Designing a minibinder against 3-hydroxylacyl-ACP dehydratase

A tryptophan on a strand of the target was the landmark of this site, which also took in neighbouring helices and loops. The target was 3-hydroxylacyl-ACP dehydratase from Pseudomonadota, and the binder had 78 residues. Nothing was measured experimentally: all structures and binding effects were computed.

Target sequence: MCLLDMVELWSKSEIVCRTSSHRFPDNPLRANGALGIGNGIEYAAQAMAVHGALLADQDETPAVGYLTSVRDVHWQRTRLDDISSDLTIRAERISGNNINILYNFAVLAEGATLLTGRASVMLNTENL

Starting binder: QTKYRIKKAAKRSLFEIYIFSKRLRRDDDDDDDDEEIGVSGSGNFDELNEVPDSYDNATLDITLVKKIPPFPKSNLEQ

Every change was made to the binder, and each candidate was built on and compared with the incumbent, the best design up to that point.

Candidate 1. Pro52 to Met changed a helix residue whose backbone hydrogen-bonded to target Trp75. In this binder, the change was predicted to boost binding, and it was kept. Methionine preserved the bond and added packing against target Ile37, Gly38 and Trp75. Its long, flexible side chain probably covered nonpolar surface beyond proline's reach.

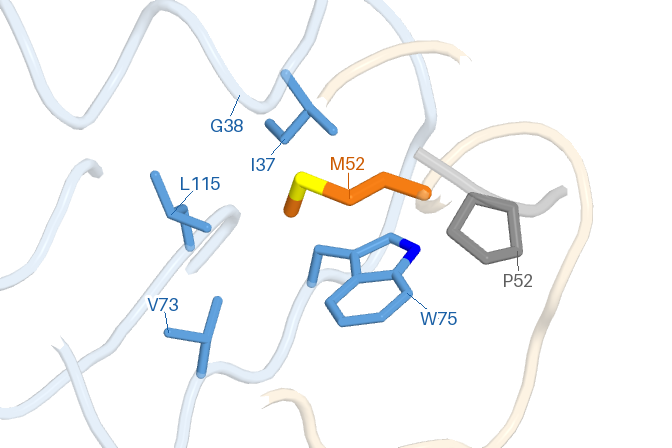
Pro52 to Met near target Ile37, Gly38 and Trp75, with the old side chain gray, the new one orange and target residues blue. Each close-up shows one of several predicted models, with close polar atoms joined by dashes; only those that persist from model to model count as bonds in the text.

Candidate 2. Ile6 to Pro came with Ala58 to Asn. Ile6 had packed along target Cys2 and Leu4 through Val7, pairing backbones with Asp5, while Ala58 only grazed target Val73 to Trp75. What followed for predicted binding was severe impairment, and the incumbent stayed. No reliable pose emerged. Proline lacks an amide hydrogen and may have broken the strand pairing, though neither change was tested alone.

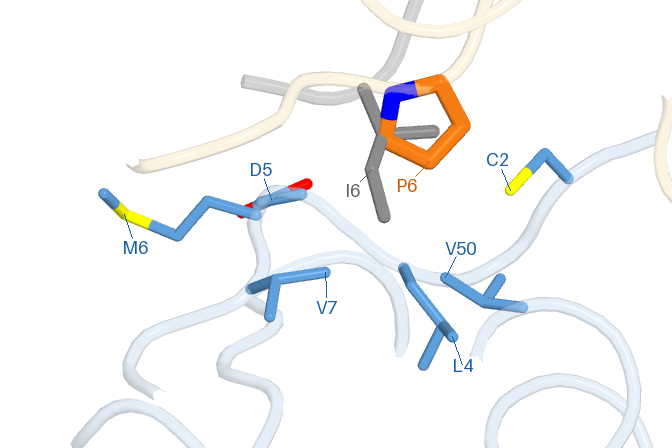
Ile6 to Pro near target Cys2, Leu4, Asp5 and Met6.

Candidate 3. Phe45 to Met accompanied Thr63 to Asp. Phe45 had rested on target Leu29, Gly38, Asn39, Ile41 and Glu42; Thr63 had brushed target Thr68. The sequence containing both was predicted to bind more tightly and became the incumbent. Met45 retained only Gly38 and Asn39, while Asp63 formed a salt bridge with target Arg71. That charge pairing was a plausible, unisolated source of the gain.

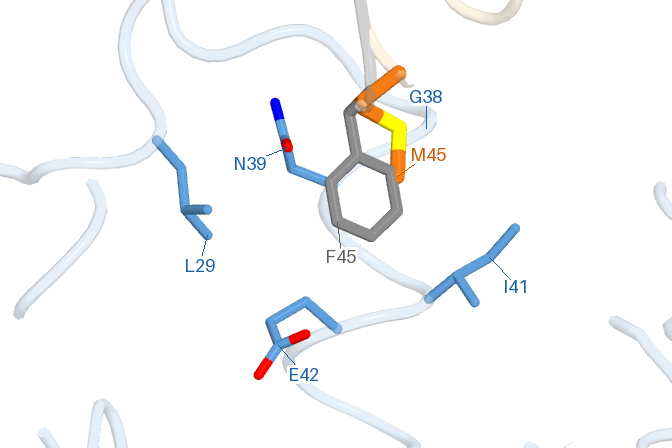
Phe45 to Met near target Leu29, Gly38, Asn39, Ile41 and Glu42.

Candidate 4. Leu60 to Ile was paired with Phe71 to Leu. Leu60 had made backbone bonds with target Asp72 and Val73 and packed on Trp75; Phe71 had lain against target Ala49, Val50 and Ala53. This variant engaged the target far less strongly than the incumbent in the model and was dropped. Ile60 lost the Asp72 bond, and Leu71 scarcely reached the target's helix, perhaps being too small to replace the ring.

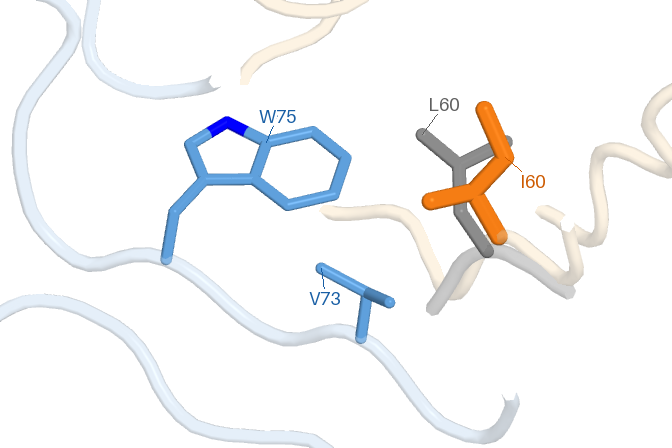
Leu60 to Ile near target Val73 and Trp75.

Candidate 5. Ile62 to Met was evaluated alone. Ile62 had packed on target Val70 and made backbone bonds to Val70 and Arg71. This binder was predicted to bind far more weakly and was set aside. It had no dependable pose, so contacts could not explain the loss.

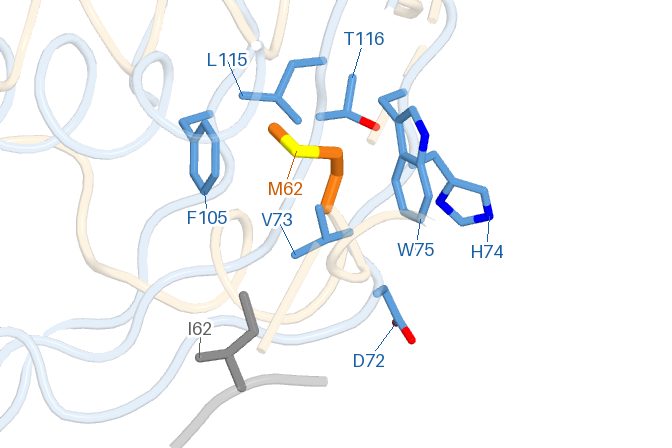
Ile62 to Met, with the variant laid onto the incumbent's pose, near target Asp72, Val73, His74 and Trp75.

Candidate 6. Ile62 to Met was combined with Phe71 to Leu, altering the residues on target Val70 and on the Ala49 to Ala53 patch. In this binder, the pair reduced predicted binding and was not kept. Met62 reproduced isoleucine's contacts, whereas Leu71 held only target Val50. Thinner helix packing may have contributed, but did not explain why the pair fared less badly than Met62 alone.

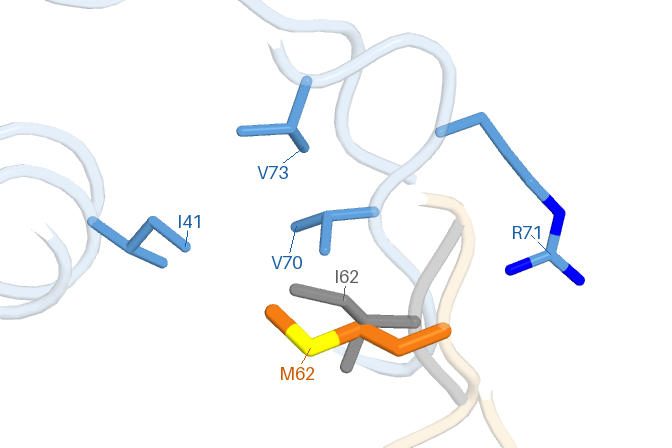
Ile62 to Met near target Ile41, Val70, Arg71 and Val73.

Candidate 7. Phe15 to Ile came with Leu64 to Tyr. Phe15 had touched target Pro28, Leu29 and Glu42; Leu64 had packed on target Leu67, Thr68 and Ser69. The computed result was a large impairment of binding, leaving the incumbent in place. Ile15 retained only Glu42. Tyr64 kept its backbone bond to Thr68 but packed on Leu67 and Val70. Either lost loop coverage or tyrosine's bulk could have been responsible.

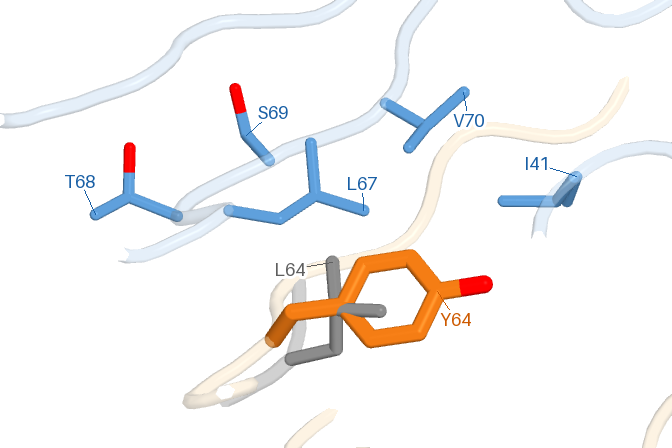
Leu64 to Tyr near target Leu67, Thr68, Ser69 and Val70.

Candidate 8. Arg12 to Tyr accompanied Ile62 to Met. Arg12 had no stable target contact, and Ile62 sat on target Val70. The sequence containing both was predicted to bind more tightly and took over as incumbent. Tyr12 paired backbones with target Met1 and packed on Cys2 and Gln46, while Met62 matched isoleucine's contacts. Since Met62 alone had fared poorly, the gain probably came from tyrosine anchoring an unengaged part of the loop.

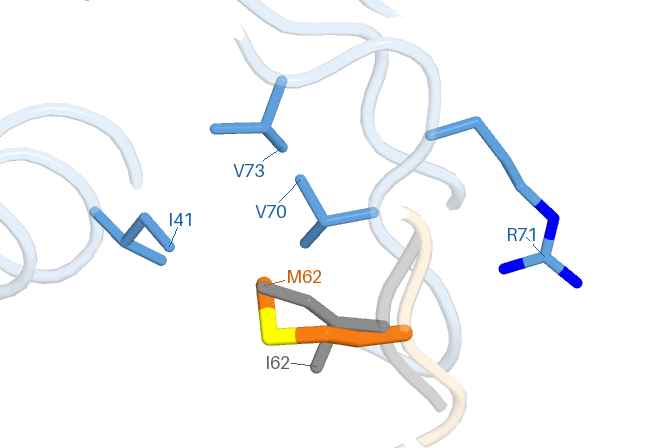
Ile62 to Met beside target Ile41, Val70, Arg71 and Val73.

Candidate 9. Ile17 to Glu was paired with Ile68 to Pro. Ile17 had skimmed target Ile41; Ile68 had packed among target Ala45, Ala49, Gly65, Leu67 and Val121, pairing backbones with Gly65. The variant was predicted to engage the target much less strongly and was discarded. Glu17 made no lasting contact, and Pro68 merely touched Gly65. Losing both hydrophobic packing and strand pairing made proline the likelier cause.

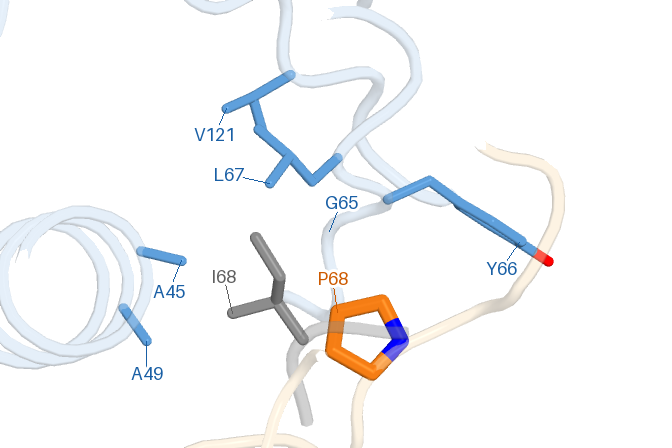
Ile68 to Pro near target Ala45, Ala49, Gly65, Leu67 and Val121.

Candidate 10. Asp56 to Pro was evaluated with Phe71 to Leu. Asp56 had no steady partner, and Phe71 had packed on target Cys2, Ala49 and Val50. This binder was predicted to bind more weakly, so the incumbent remained. Pro56 grazed target Trp75, and Leu71 kept only Val50, again suggesting that leucine covered too little of this patch.

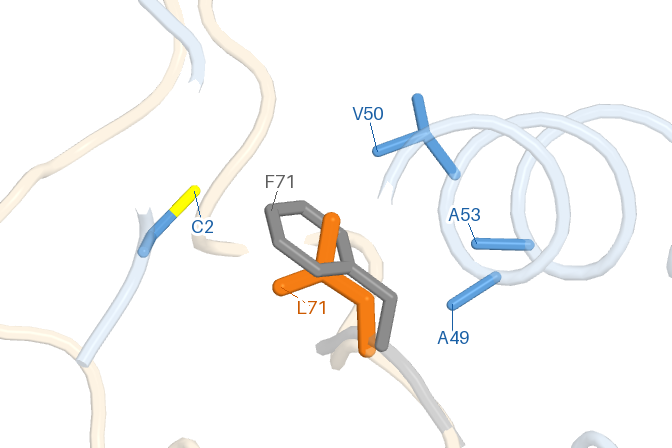
Phe71 to Leu near target Cys2, Ala49, Val50 and Ala53.

Candidate 11. Leu60 to Ile came with Leu64 to Ile, changing strand residues that lay on target Trp75 and on target Leu67 through Val70, respectively. In this binder, the pair did not appreciably alter predicted binding and was not adopted. Ile60 lost the backbone bond to target Asp72 but kept Trp75; Ile64 kept Leu67 and Thr68. Both positions apparently tolerated the isomer, pointing suspicion in candidate 4 toward Leu71.

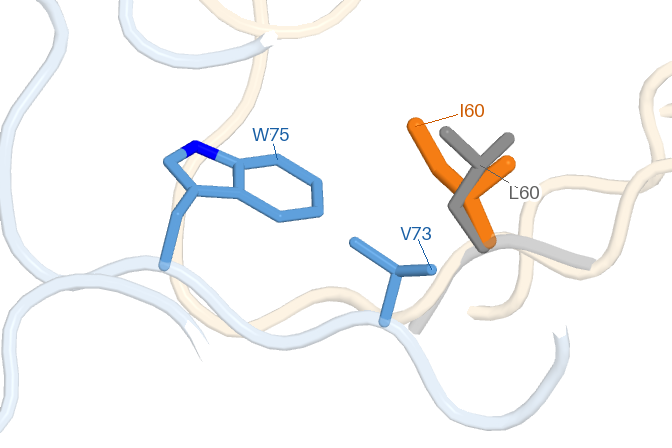
Leu60 to Ile beside target Val73 and Trp75.

Candidate 12. Tyr12 to Phe accompanied Met52 to Leu. Tyr12 had engaged target Met1, Cys2 and Gln46, and Met52 had covered target Ile37, Gly38 and Trp75. What followed was a steep fall in predicted binding, and neither was retained. Without a trustworthy pose, the missing hydroxyl and the shorter, branched leucine both remained possible causes.

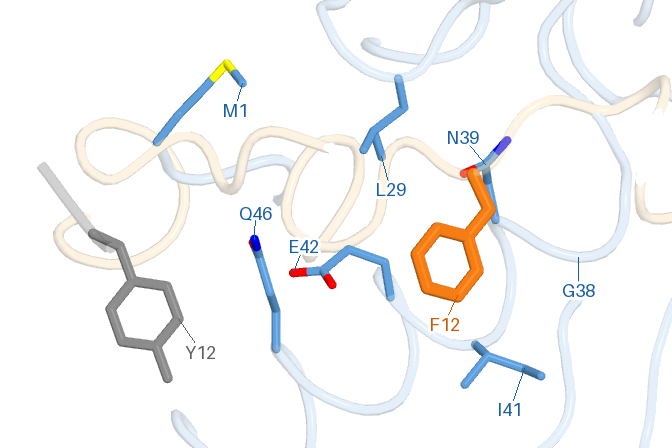
Tyr12 to Phe, with the variant laid onto the incumbent's pose, near target Met1, Leu29, Glu42 and Gln46.

Candidate 13. Gln1 to Glu was paired with Phe71 to Leu. Gln1 had rested on target Trp10, and Phe71 on target Cys2, Ala49 and Val50. The sequence containing both bound far more loosely in the prediction and was dropped. Its placement was uncertain, so contacts offered no explanation, although the loss matched the direction of the earlier Leu71 candidates.

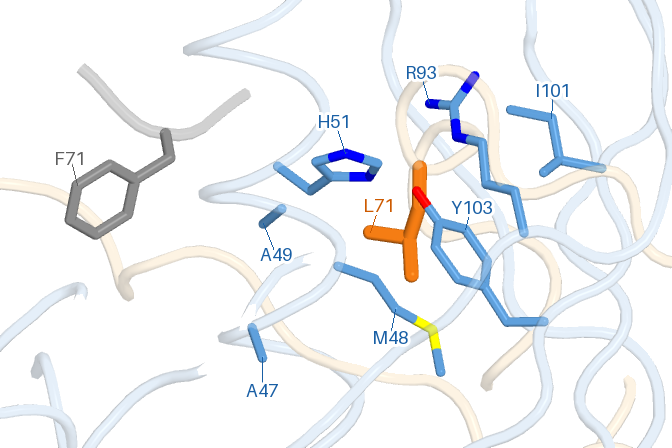
Phe71 to Leu, with the variant laid onto the incumbent's pose, near target Ala47, Met48, Ala49 and His51.

Candidate 14. Phe71 to Met came with Lys73 to Asp. Phe71 had covered target Cys2, Ala49 and Val50; Lys73 had packed on target Ala53 and Ala56 and hydrogen-bonded to the backbones of Ala56 and Asp57. This variant was predicted to engage the target far less strongly and was not kept. The pose shifted, Met71 lost Cys2, and Asp73 had no stable contact. Both losses may have loosened this loop.

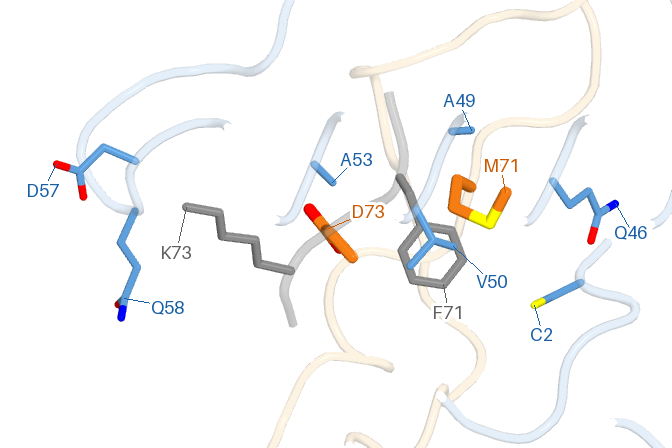
Phe71 to Met and Lys73 to Asp near target Cys2, Ala49, Val50, Ala53 and Asp57.

Candidate 15. Leu64 to Ile was evaluated alone, at the residue lying along target Leu67 through Val70. This binder was predicted to bind about as strongly as the incumbent, which stayed. Ile64 gave up Ser69 and Val70 but kept its packing on Leu67 and Thr68 and its backbone bond to Thr68, which apparently sufficed.

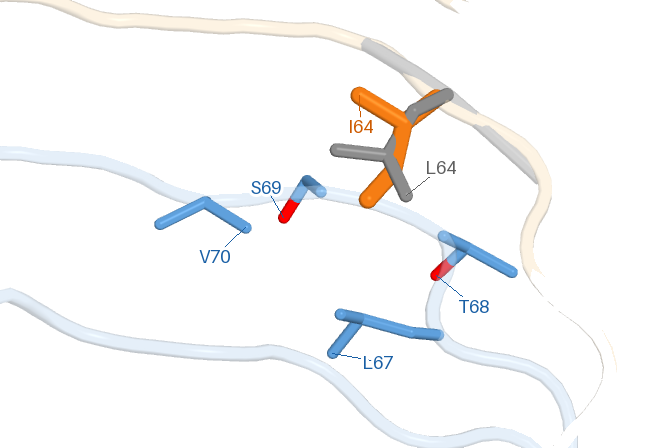
Leu64 to Ile near target Leu67, Thr68, Ser69 and Val70.

Candidate 16. Ile6 to Val accompanied Lys73 to Glu. Ile6 had packed on target Cys2, Leu4 and Asp5, and Lys73 had contacted target Ala53, Ala56 and Asp57. In this binder, the changes left predicted binding essentially unaltered and were not adopted. Val6 preserved isoleucine's packing and backbone pairing, while Glu73 only brushed Ala53. Lysine's bonds therefore seemed dispensable, making Met71 the stronger suspect in candidate 14.

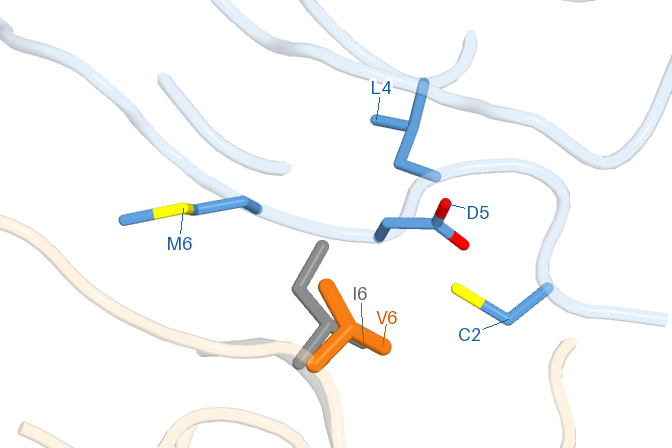
Ile6 to Val near target Cys2, Leu4, Asp5 and Met6.

Candidate 8 was the best design overall, with a confidently modelled interface and far better predicted binding than the start. It carried Arg12 to Tyr, Phe45 to Met, Pro52 to Met, Ile62 to Met and Thr63 to Asp.

Final binder: QTKYRIKKAAKYSLFEIYIFSKRLRRDDDDDDDDEEIGVSGSGNMDELNEVMDSYDNATLDMDLVKKIPPFPKSNLEQ

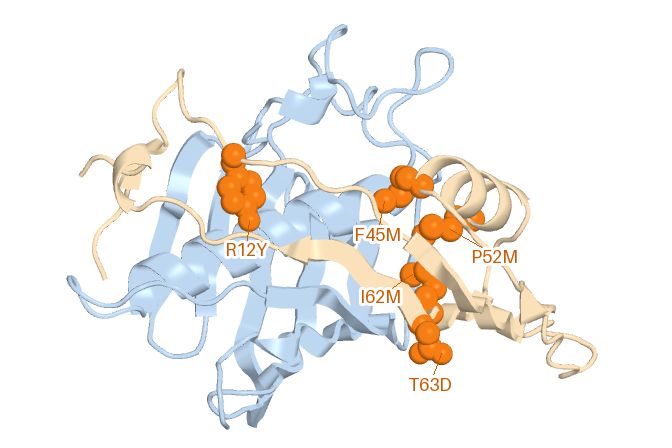
The final complex, with the target pale blue, the binder pale orange and side chains that differ from the start as orange spheres.

The predictions favored a binder that paired backbones with two stretches of the target: binder positions 4 and 6 with target Val7 and Asp5, and binder positions 60 to 68 with target Val73 back to Gly65. Aliphatic side chains suited this pairing, with isoleucine or valine at binder position 6, leucine or isoleucine at 60 and 64, and isoleucine at 68. Methionine at 62 was accepted only alongside Tyr12.

Around those strands, the predictions favored methionine at binder position 52 against target Trp75, the only gain from a lone change, and tyrosine at 12 against target Cys2 and Gln46. Aspartate at 63, facing target Arg71, was favored together with methionine at 45. Phenylalanine at 71, over target Ala49 and Val50, looked worth keeping, since every candidate replacing it lost predicted binding, though always with a second change present. On similarly paired evidence, the predictions argued against proline at strand positions 6 and 68, and against combining Ile15 with Tyr64 or Phe12 with Leu52.